Researcher: The target is a CN hydrolase domain-containing protein, or possibly one domain of it: MTPGVETPAFQTDVGRVGMAICFDLNFRDVAEGLSRNGAEIVFFPSMYRGGLSLSILAFEFSFWMVSATPRENSAVVNPLGQWLAQSFMYCPIISRRINLDSAVLHIDYNHRQYDAMKAEYGDQIQLDIIAPEAVFMLTCDHPTKTVHDIIREFNLELRTDYFARANRVREAALRGGVSVSAAAS

The starting design is a minibinder of 88 residues: GEEPERSLNPIVKFRDGSFALLIRPEPDPDAPPAFRRRRATVTAREISEEEAKRRIAEGVPVFDLDEEPSEEDREAFLRPRPVPEEER

Predicted complex (target, then binder):
């Protein structure tokens, strides 16, 4: 693989899909490129089983992963890094329904809206909260609204937007030669 | 034309000589039409060498993990399909 290989993602009839293969999992810029290109599902055929690494990349870049490995430990992994399906030697198949109408958000200040969201939508939404990591996933099952409609209604901030904003502030400080203490002024 | 549309479900060839089939995400037929593009079934499964050879002879893309995949084969798996009007 040469440096700078594109990480394309394509709109399919069920979302934007990308692929990472085998040793690509060792290169964070491949996963970052897939995420930047809008990949929502990343297929990962590999000799590596990708146990913890699958969770790390799916969580870091907020996409679903579907791995295919020999004999066992093919997996479906959600954007929180949770394994939803796993193959075994005597059942070397994974198959799983997934809902792409979901988003990963930072907990801070969004948590103030939890009660209001559940009061309005009840079982039409799901909140999967991972407090130690300061994130949650909002999944939408509403018949006419999307997860993004709900995000707008409650003025929620996506985790990726939170970190993108933080990185821009830090990069600006570094380019300006401003110390961390000066940036706080 | 006259040739059947090529299957978009590639074969993965592993170094240990085993094979898997990757199936493009399929819309969930139980979902309301408005949500079919957002709900899917994802599937990967091991297949026999005999089945793999048959599919390869039919021209499906092959991802041999000892080699970098060709751009053509990667694009064949990822190629968009038209969205049916009832799902727009």
């Amino acid at each position: 693989m040469t440096p700078g290989v594109e990480t394309p993602a394509f709109q399919t009839d069920v979302g934007r899909v990308g692929m990472a293969i085998c040793f690509d999992l060792n290169f964070r810029d491949v996963a970052e490129g897939l995420s930047r290109n809008g990949a929502e599902i990343v297929f990962f055929p590999s000799m590596y089983r990708g146990g913890l690494s699958l969770s790390i990349l799916a969580f870091e870049f907020s996409f679903w992963m579907v791995s295919a490995t020999p004999r066992e430990n093919s997996a479906v992994v959600n954007p929180l890094g949770q394994w939803l399906a796993q193959s075994f030697m005597y059942c070397p198949i994974i198959s799983r329904r997934i809902n792409l109408d979901s988003a990963v958000l930072h907990i801070d200040y969004n948590h103030r809206q939890y009660d209001a969201m559940k009061a309005e939508y009840g079982d039409q939404i799901q909140l999967d909260i991972i407090a130690p990591e300061a994130v949650f996933m909002l999944t939408c099952d509403h018949p006419t609204k999307t997860v993004h409609d709900i995000i707008r209604e409650f003025n929620l901030e996506l985790r990726t937007d939170y970190f993108a904003r933080a990185n821009r502030v830090r990069e600006a400080a570094l380019r300006g030669g401003v110390s961390v203490s000066a940036a706080a002024s | 034309g006259e040739e059947p549309e090529r299957s978009l479900n590639p074969i993965v060839k592993f170094r240990d000589g085993s094979f898997a089939l990757l199936i493009r995400p399929e819309p969930d037929p139980d979902a309301p039409p408005a949500f079919r593009r957002r709900r899917a079934t994802v599937t990967a499964r091991e297949i026999s060498e005999e089945e793999a050879k048959r599919r390869i002879a039919e021209g499906v893309p092959v991802f041999d993990l000892d080699e970098e995949p060709s751009e053509e084969d990667r694009e064949a798996f990822l190629r968009p399909r038209p969205v049916p009007e009832e799902e727009r």

Where does the binder sit?

Modeller: Its third strand pairs with the target's backbone from Pro92 to Leu100. Its loops and third helix cover a hydrophobic surface that includes the target's Val14, Val17, Met19, Ile41 and Phe43, with salt bridges to the target's Glu40, Arg71, Arg97 and Asp141. All structures and outcomes here come from computation, not from experiment. Each variant is compared with its parent, the best design up to that point.

Researcher: What does Thr43Trp do in the binder's third strand?

Modeller: Predicted affinity falls sharply. Threonine donates or accepts a hydrogen bond at the target's Ser95. Tryptophan lies against Ser95 and Ile93 but loses that bond, and the binder's Glu46 loses its backbone bond to the target's Pro92. The bulky ring probably disturbs the strand pairing.

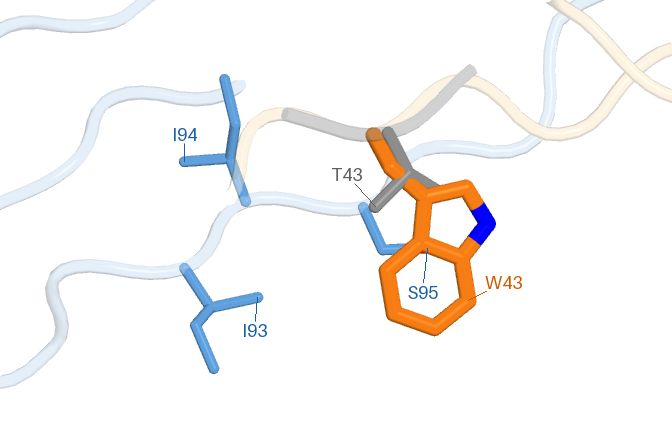
Thr43Trp beside the target's Ile93, Ile94 and Ser95, with the old side chain gray, the new one orange and target residues blue. Each close-up shows one of several predicted models, with close polar atoms joined by dashes; the text follows the consensus of the predictions, so the two can differ.

Researcher: And Phe63Gly, in the fourth strand?

Modeller: That variant ranks lower. Phenylalanine rests against the target's Met19, whereas glycine makes no lasting contact. Removing the ring likely uncovers hydrophobic surface, and glycine may also loosen the strand.

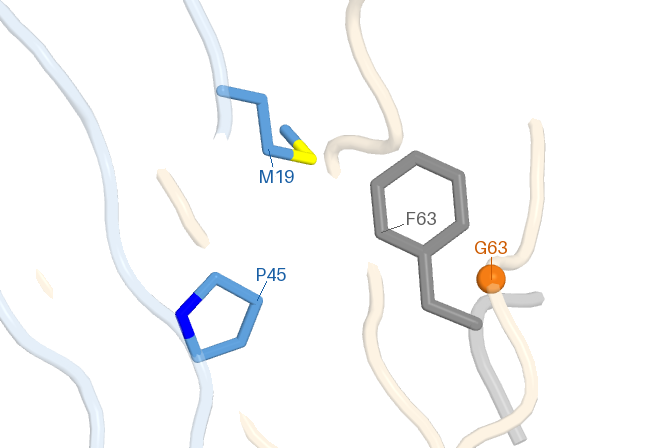
Phe63Gly with the target's Met19 and Pro45.

Researcher: How does Ala40Val fare in the third strand?

Modeller: Predicted affinity increases. Valine keeps alanine's contact with the target's Val14 and its backbone bond to Ile98, and now also nestles against Ile98. Its branched side chain suits a strand and plausibly fills spare hydrophobic space. This variant becomes the parent.

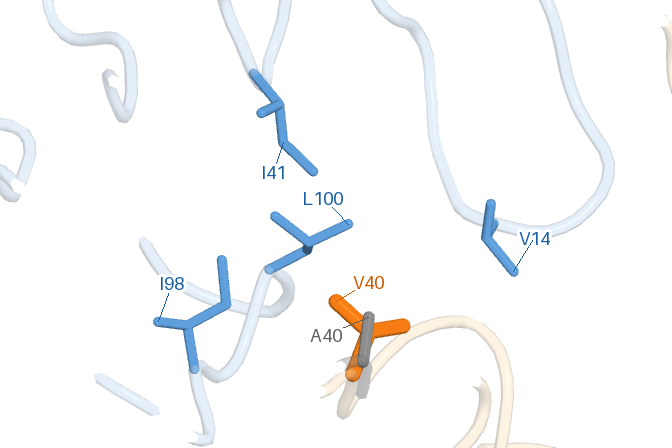
Ala40Val among the target's Val14, Ile41, Ile98 and Leu100.

Researcher: What about Glu46Gln, farther along that strand?

Modeller: The predicted effect is essentially neutral. Both residues touch the target's Pro92 and bond to its backbone. Glutamine adds hydrogen bonds to the target's Ser74 and to the backbone of Thr69 and Arg71, but these may only repay the cost of taking polar groups out of water. The parent keeps glutamate.

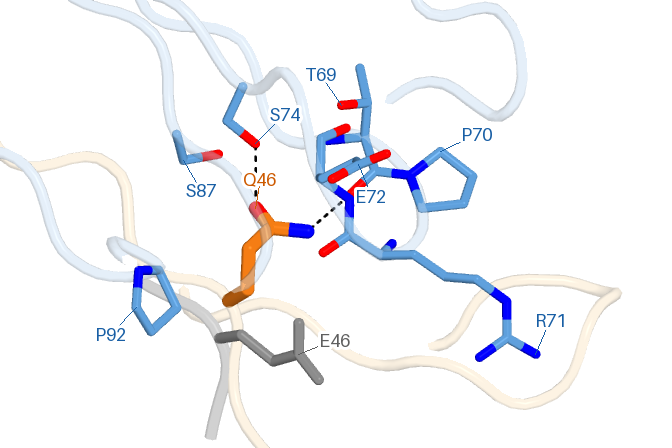
Glu46Gln near the target's Thr69, Arg71, Ser74 and Pro92.

Researcher: What happens with Pro69Phe, in the loop before the third helix?

Modeller: The modelled interface deteriorates. Phenylalanine meets the target's Ile21, as proline does, and finds no new partner. Elsewhere, the binder's Arg24 loses its salt bridge to the target's Asp13. The ring may be awkward to accommodate, though the local contacts do not show why.

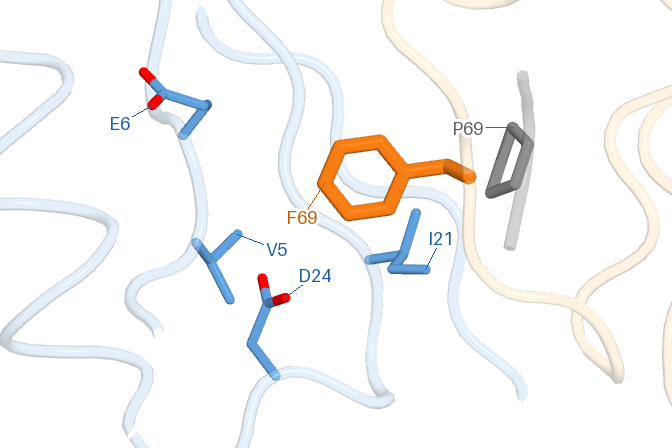
Pro69Phe with the target's Val5, Glu6, Ile21 and Asp24.

Researcher: And Arg74Leu, within that helix?

Modeller: Predicted affinity rises. Arginine only grazes the target's Glu6 and Ile21, while leucine settles against Met19, which the binder's Leu22 now contacts too. A helix-friendly hydrophobic residue seems to suit this nonpolar patch better than a long, charged one. The parent from here carries Ala40Val + Arg74Leu.

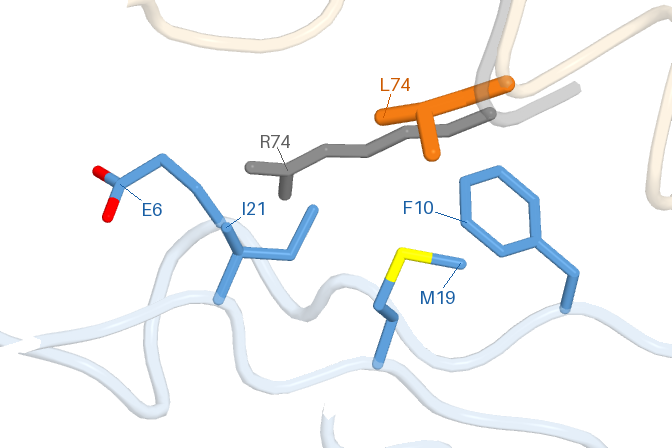
Arg74Leu with the target's Glu6, Phe10, Met19 and Ile21.

Researcher: Back in the third strand, what does Ala44Pro do?

Modeller: The predicted effect is negative. Proline retains alanine's contact and backbone bond with the target's Ile94 and also reaches Val66, Ser74 and Val76. However, the binder's Phe14 leaves the target's Ala68 and Thr69, and the binder's Arg15 leaves Met47. Proline's constrained backbone and missing amide hydrogen probably fit the paired strand poorly.

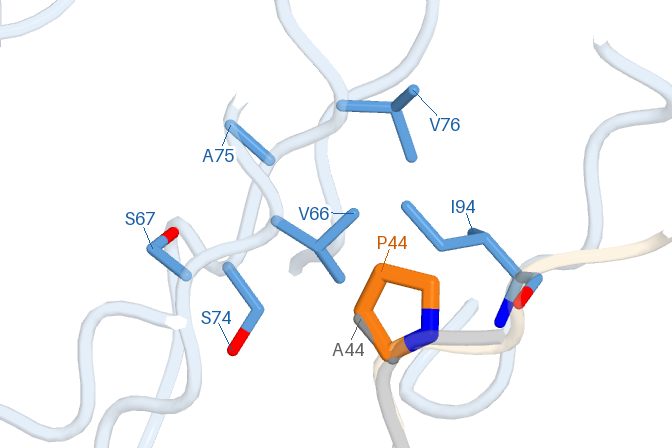
Ala44Pro with the target's Val66, Ser74, Val76 and Ile94.

Researcher: How does the loop substitution Pro25Ala compare?

Modeller: It ranks far lower. Proline sits against the target's Val14, Ile41 and Phe43, and alanine reaches only Val14. The ring appears to fill a hydrophobic hollow, and it may also hold the loop in shape.

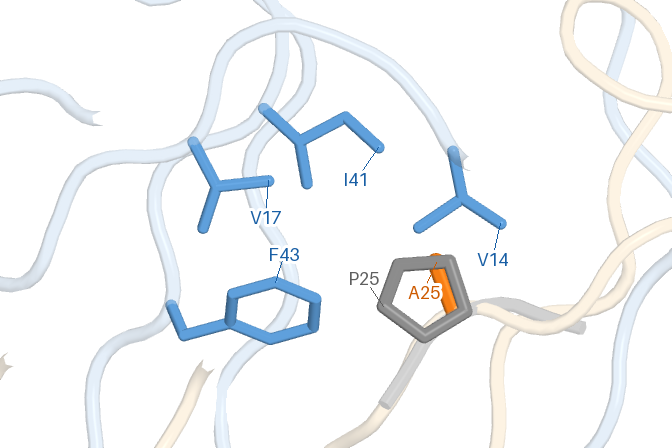
Pro25Ala with the target's Val14, Val17, Ile41 and Phe43.

Researcher: What about Arg38Leu, just before the third strand?

Modeller: Predicted affinity decreases greatly. Arginine forms a salt bridge with the target's Glu40 and hydrogen bonds to the backbone of Leu100. Leucine loses these and lies against the target's Val14, Ile98 and Leu100, with its backbone now bonded to Ile98 and the binder's pose shifted. Arginine's polar contacts likely keep this segment in register.

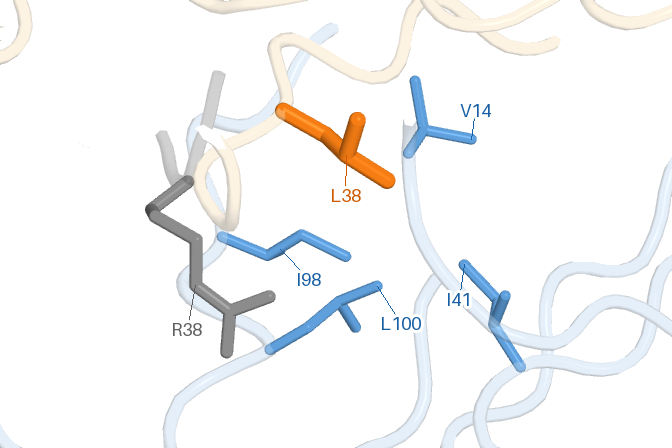
Arg38Leu with the target's Val14, Ile41, Ile98 and Leu100, the old binder laid onto the new pose.

Researcher: And Phe77Met, in the third helix?

Modeller: The modelled interface deteriorates badly. Phenylalanine spans the target's Met19 and Phe43, but methionine holds only Met19. A flexible chain, although hydrophobic, apparently cannot replace the broad ring against an aromatic partner.

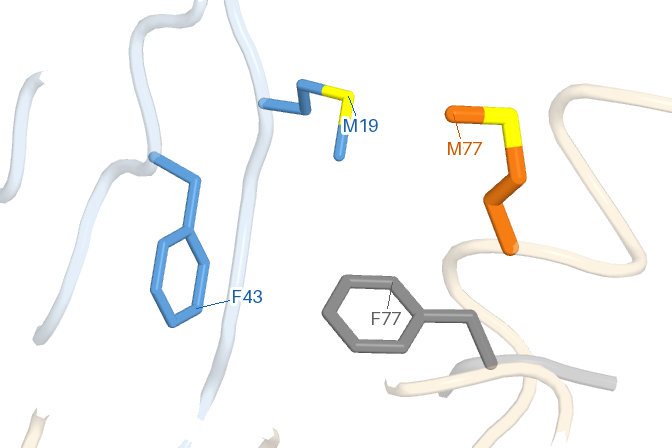
Phe77Met with the target's Met19 and Phe43.

Researcher: What is the result for Arg38Glu?

Modeller: Predicted affinity falls. Glutamate keeps the backbone pairing with the target's Leu100 but loses the salt bridge to Glu40 and brings a negative charge close to Asp101. Repulsion may contribute, yet uncharged leucine fares worse, so the loss of arginine's own interactions is the likelier common cause.

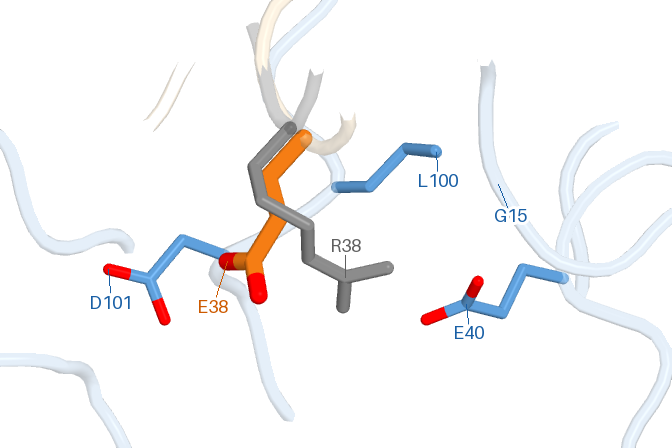
Arg38Glu with the target's Gly15, Glu40, Leu100 and Asp101.

Researcher: How about Asp16Glu, in the loop after the first strand?

Modeller: The predicted effect is strongly negative. Aspartate forms a salt bridge with the target's Arg71, while glutamate loses it and merely brushes Met47. The charge is the same, so the extra methylene probably puts the carboxylate in the wrong place.

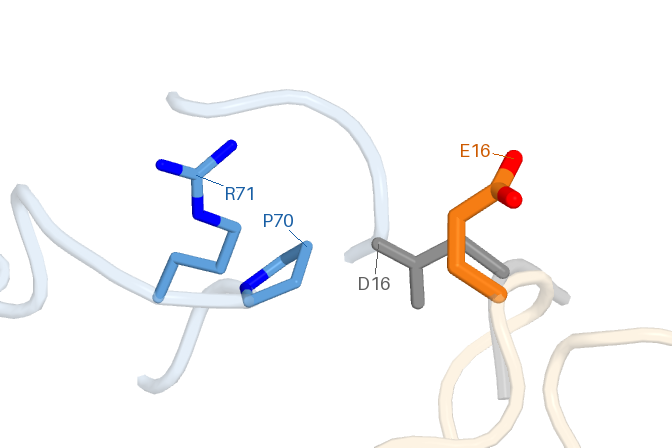
Asp16Glu with the target's Pro70 and Arg71.

Researcher: And Pro32Leu, in the long loop before the third strand?

Modeller: This one ranks lower. Proline leans on the target's Pro143, and leucine finds no stable partner. Proline may supply both a compact contact and the turn that presents it.

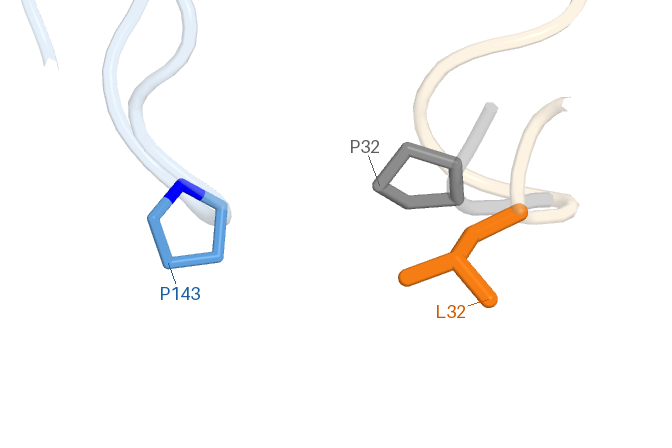
Pro32Leu with the target's Pro143.

Researcher: What does Arg37His do in the same loop?

Modeller: Predicted affinity decreases. Arginine lies along the target's Asp13 and Val14 and forms a salt bridge with Asp13. Histidine only skims them, presumably because it is shorter and mostly uncharged. The binder's Phe14 and Arg15 also slip as they do with Ala44Pro, Arg38Glu and Pro32Leu, so that change is not specific to this position.

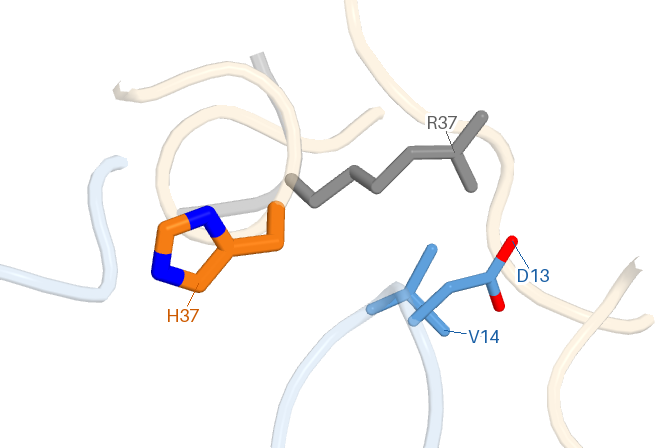
Arg37His with the target's Asp13 and Val14.

Researcher: What about Pro69Ala?

Modeller: It ranks about level with the parent, which stays as it is. Alanine has only a faint contact with the target's Ile21, so proline's closer fit seems to contribute little. Taken with the phenylalanine variant, this suggests that the position tolerates a small residue better than a bulky one.

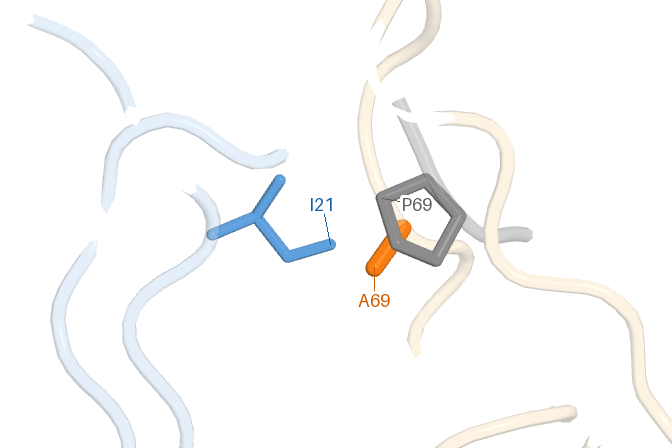
Pro69Ala with the target's Ile21.

Researcher: How does Leu78Val fare in the third helix?

Modeller: The modelled interface deteriorates. Valine touches the target's Phe10 and Val17 just as leucine does, so the contacts alone do not explain it. Branching next to the backbone is less favorable in a helix and may alter the fit.

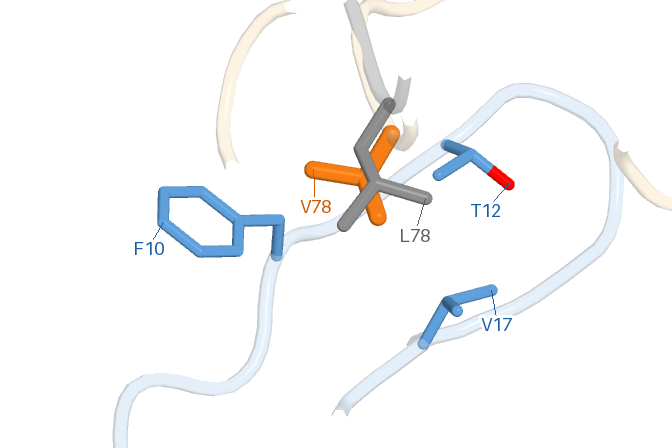
Leu78Val with the target's Phe10, Thr12 and Val17.

Researcher: And Leu78Ile?

Modeller: Predicted affinity falls steeply, although the target's Phe10 and Val17 remain in contact. Isoleucine is as large as leucine but branches like valine, which points to shape more than size. Why it fares worse than valine is unclear.

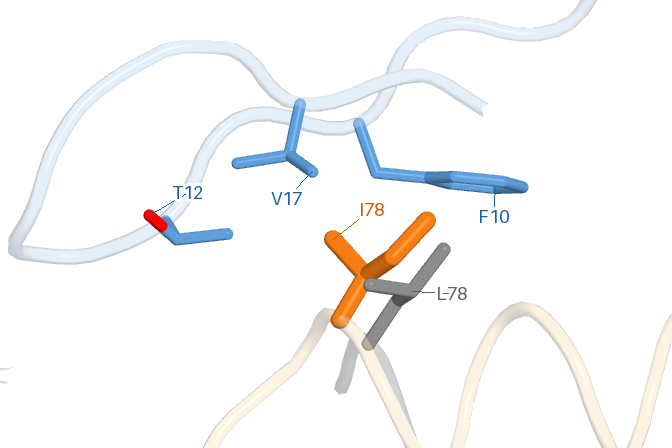
Leu78Ile with the target's Phe10, Thr12 and Val17.

Researcher: Which design is best overall?

Modeller: The one with Ala40Val + Arg74Leu, which ranks far higher than the start and has a confidently predicted interface. Its sequence is: GEEPERSLNPIVKFRDGSFALLIRPEPDPDAPPAFRRRRVTVTAREISEEEAKRRIAEGVPVFDLDEEPSEEDLEAFLRPRPVPEEER

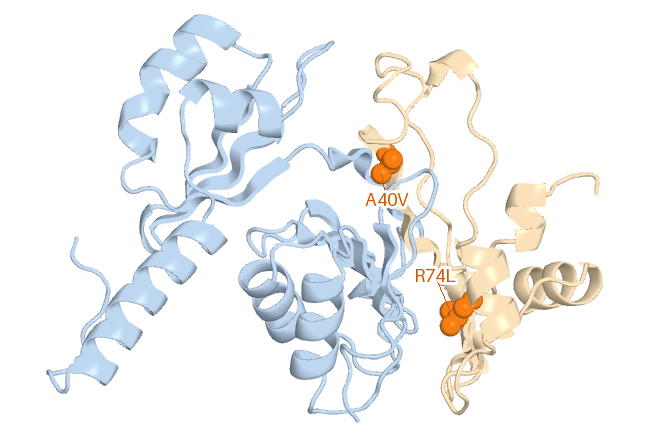
The final complex, with the target pale blue, the binder pale orange and the side chains that differ from the start as orange spheres.

Researcher: So what does this target want from a binder?

Modeller: The predictions favor a regular strand paired with the target's Pro92 to Leu100 segment, with valine at binder position 40 beside the target's Val14 and Ile98, threonine at 43 bonding to Ser95, and alanine over proline at 44.

They also favor closely fitted hydrophobic side chains. The binder's Pro25 meets the target's Val14, Ile41 and Phe43. Its Phe63, Leu74 and Phe77 gather around the target's Met19, with Phe77 extending to Phe43. Its Leu78 covers the target's Phe10 and Val17, and its Pro32 rests on the target's Pro143.

For charged contacts, the models prefer the binder's Asp16 opposite the target's Arg71, Arg37 opposite Asp13, and Arg38 opposite Glu40. Binder position 46 accepts glutamate or glutamine, and 69 accepts proline or alanine.

The predictions argue against bulky rings at binder positions 43 and 69, giving up the rings at 25, 32, 63 or 77, valine or isoleucine at 78, and changing the length or charge of those salt-bridging side chains.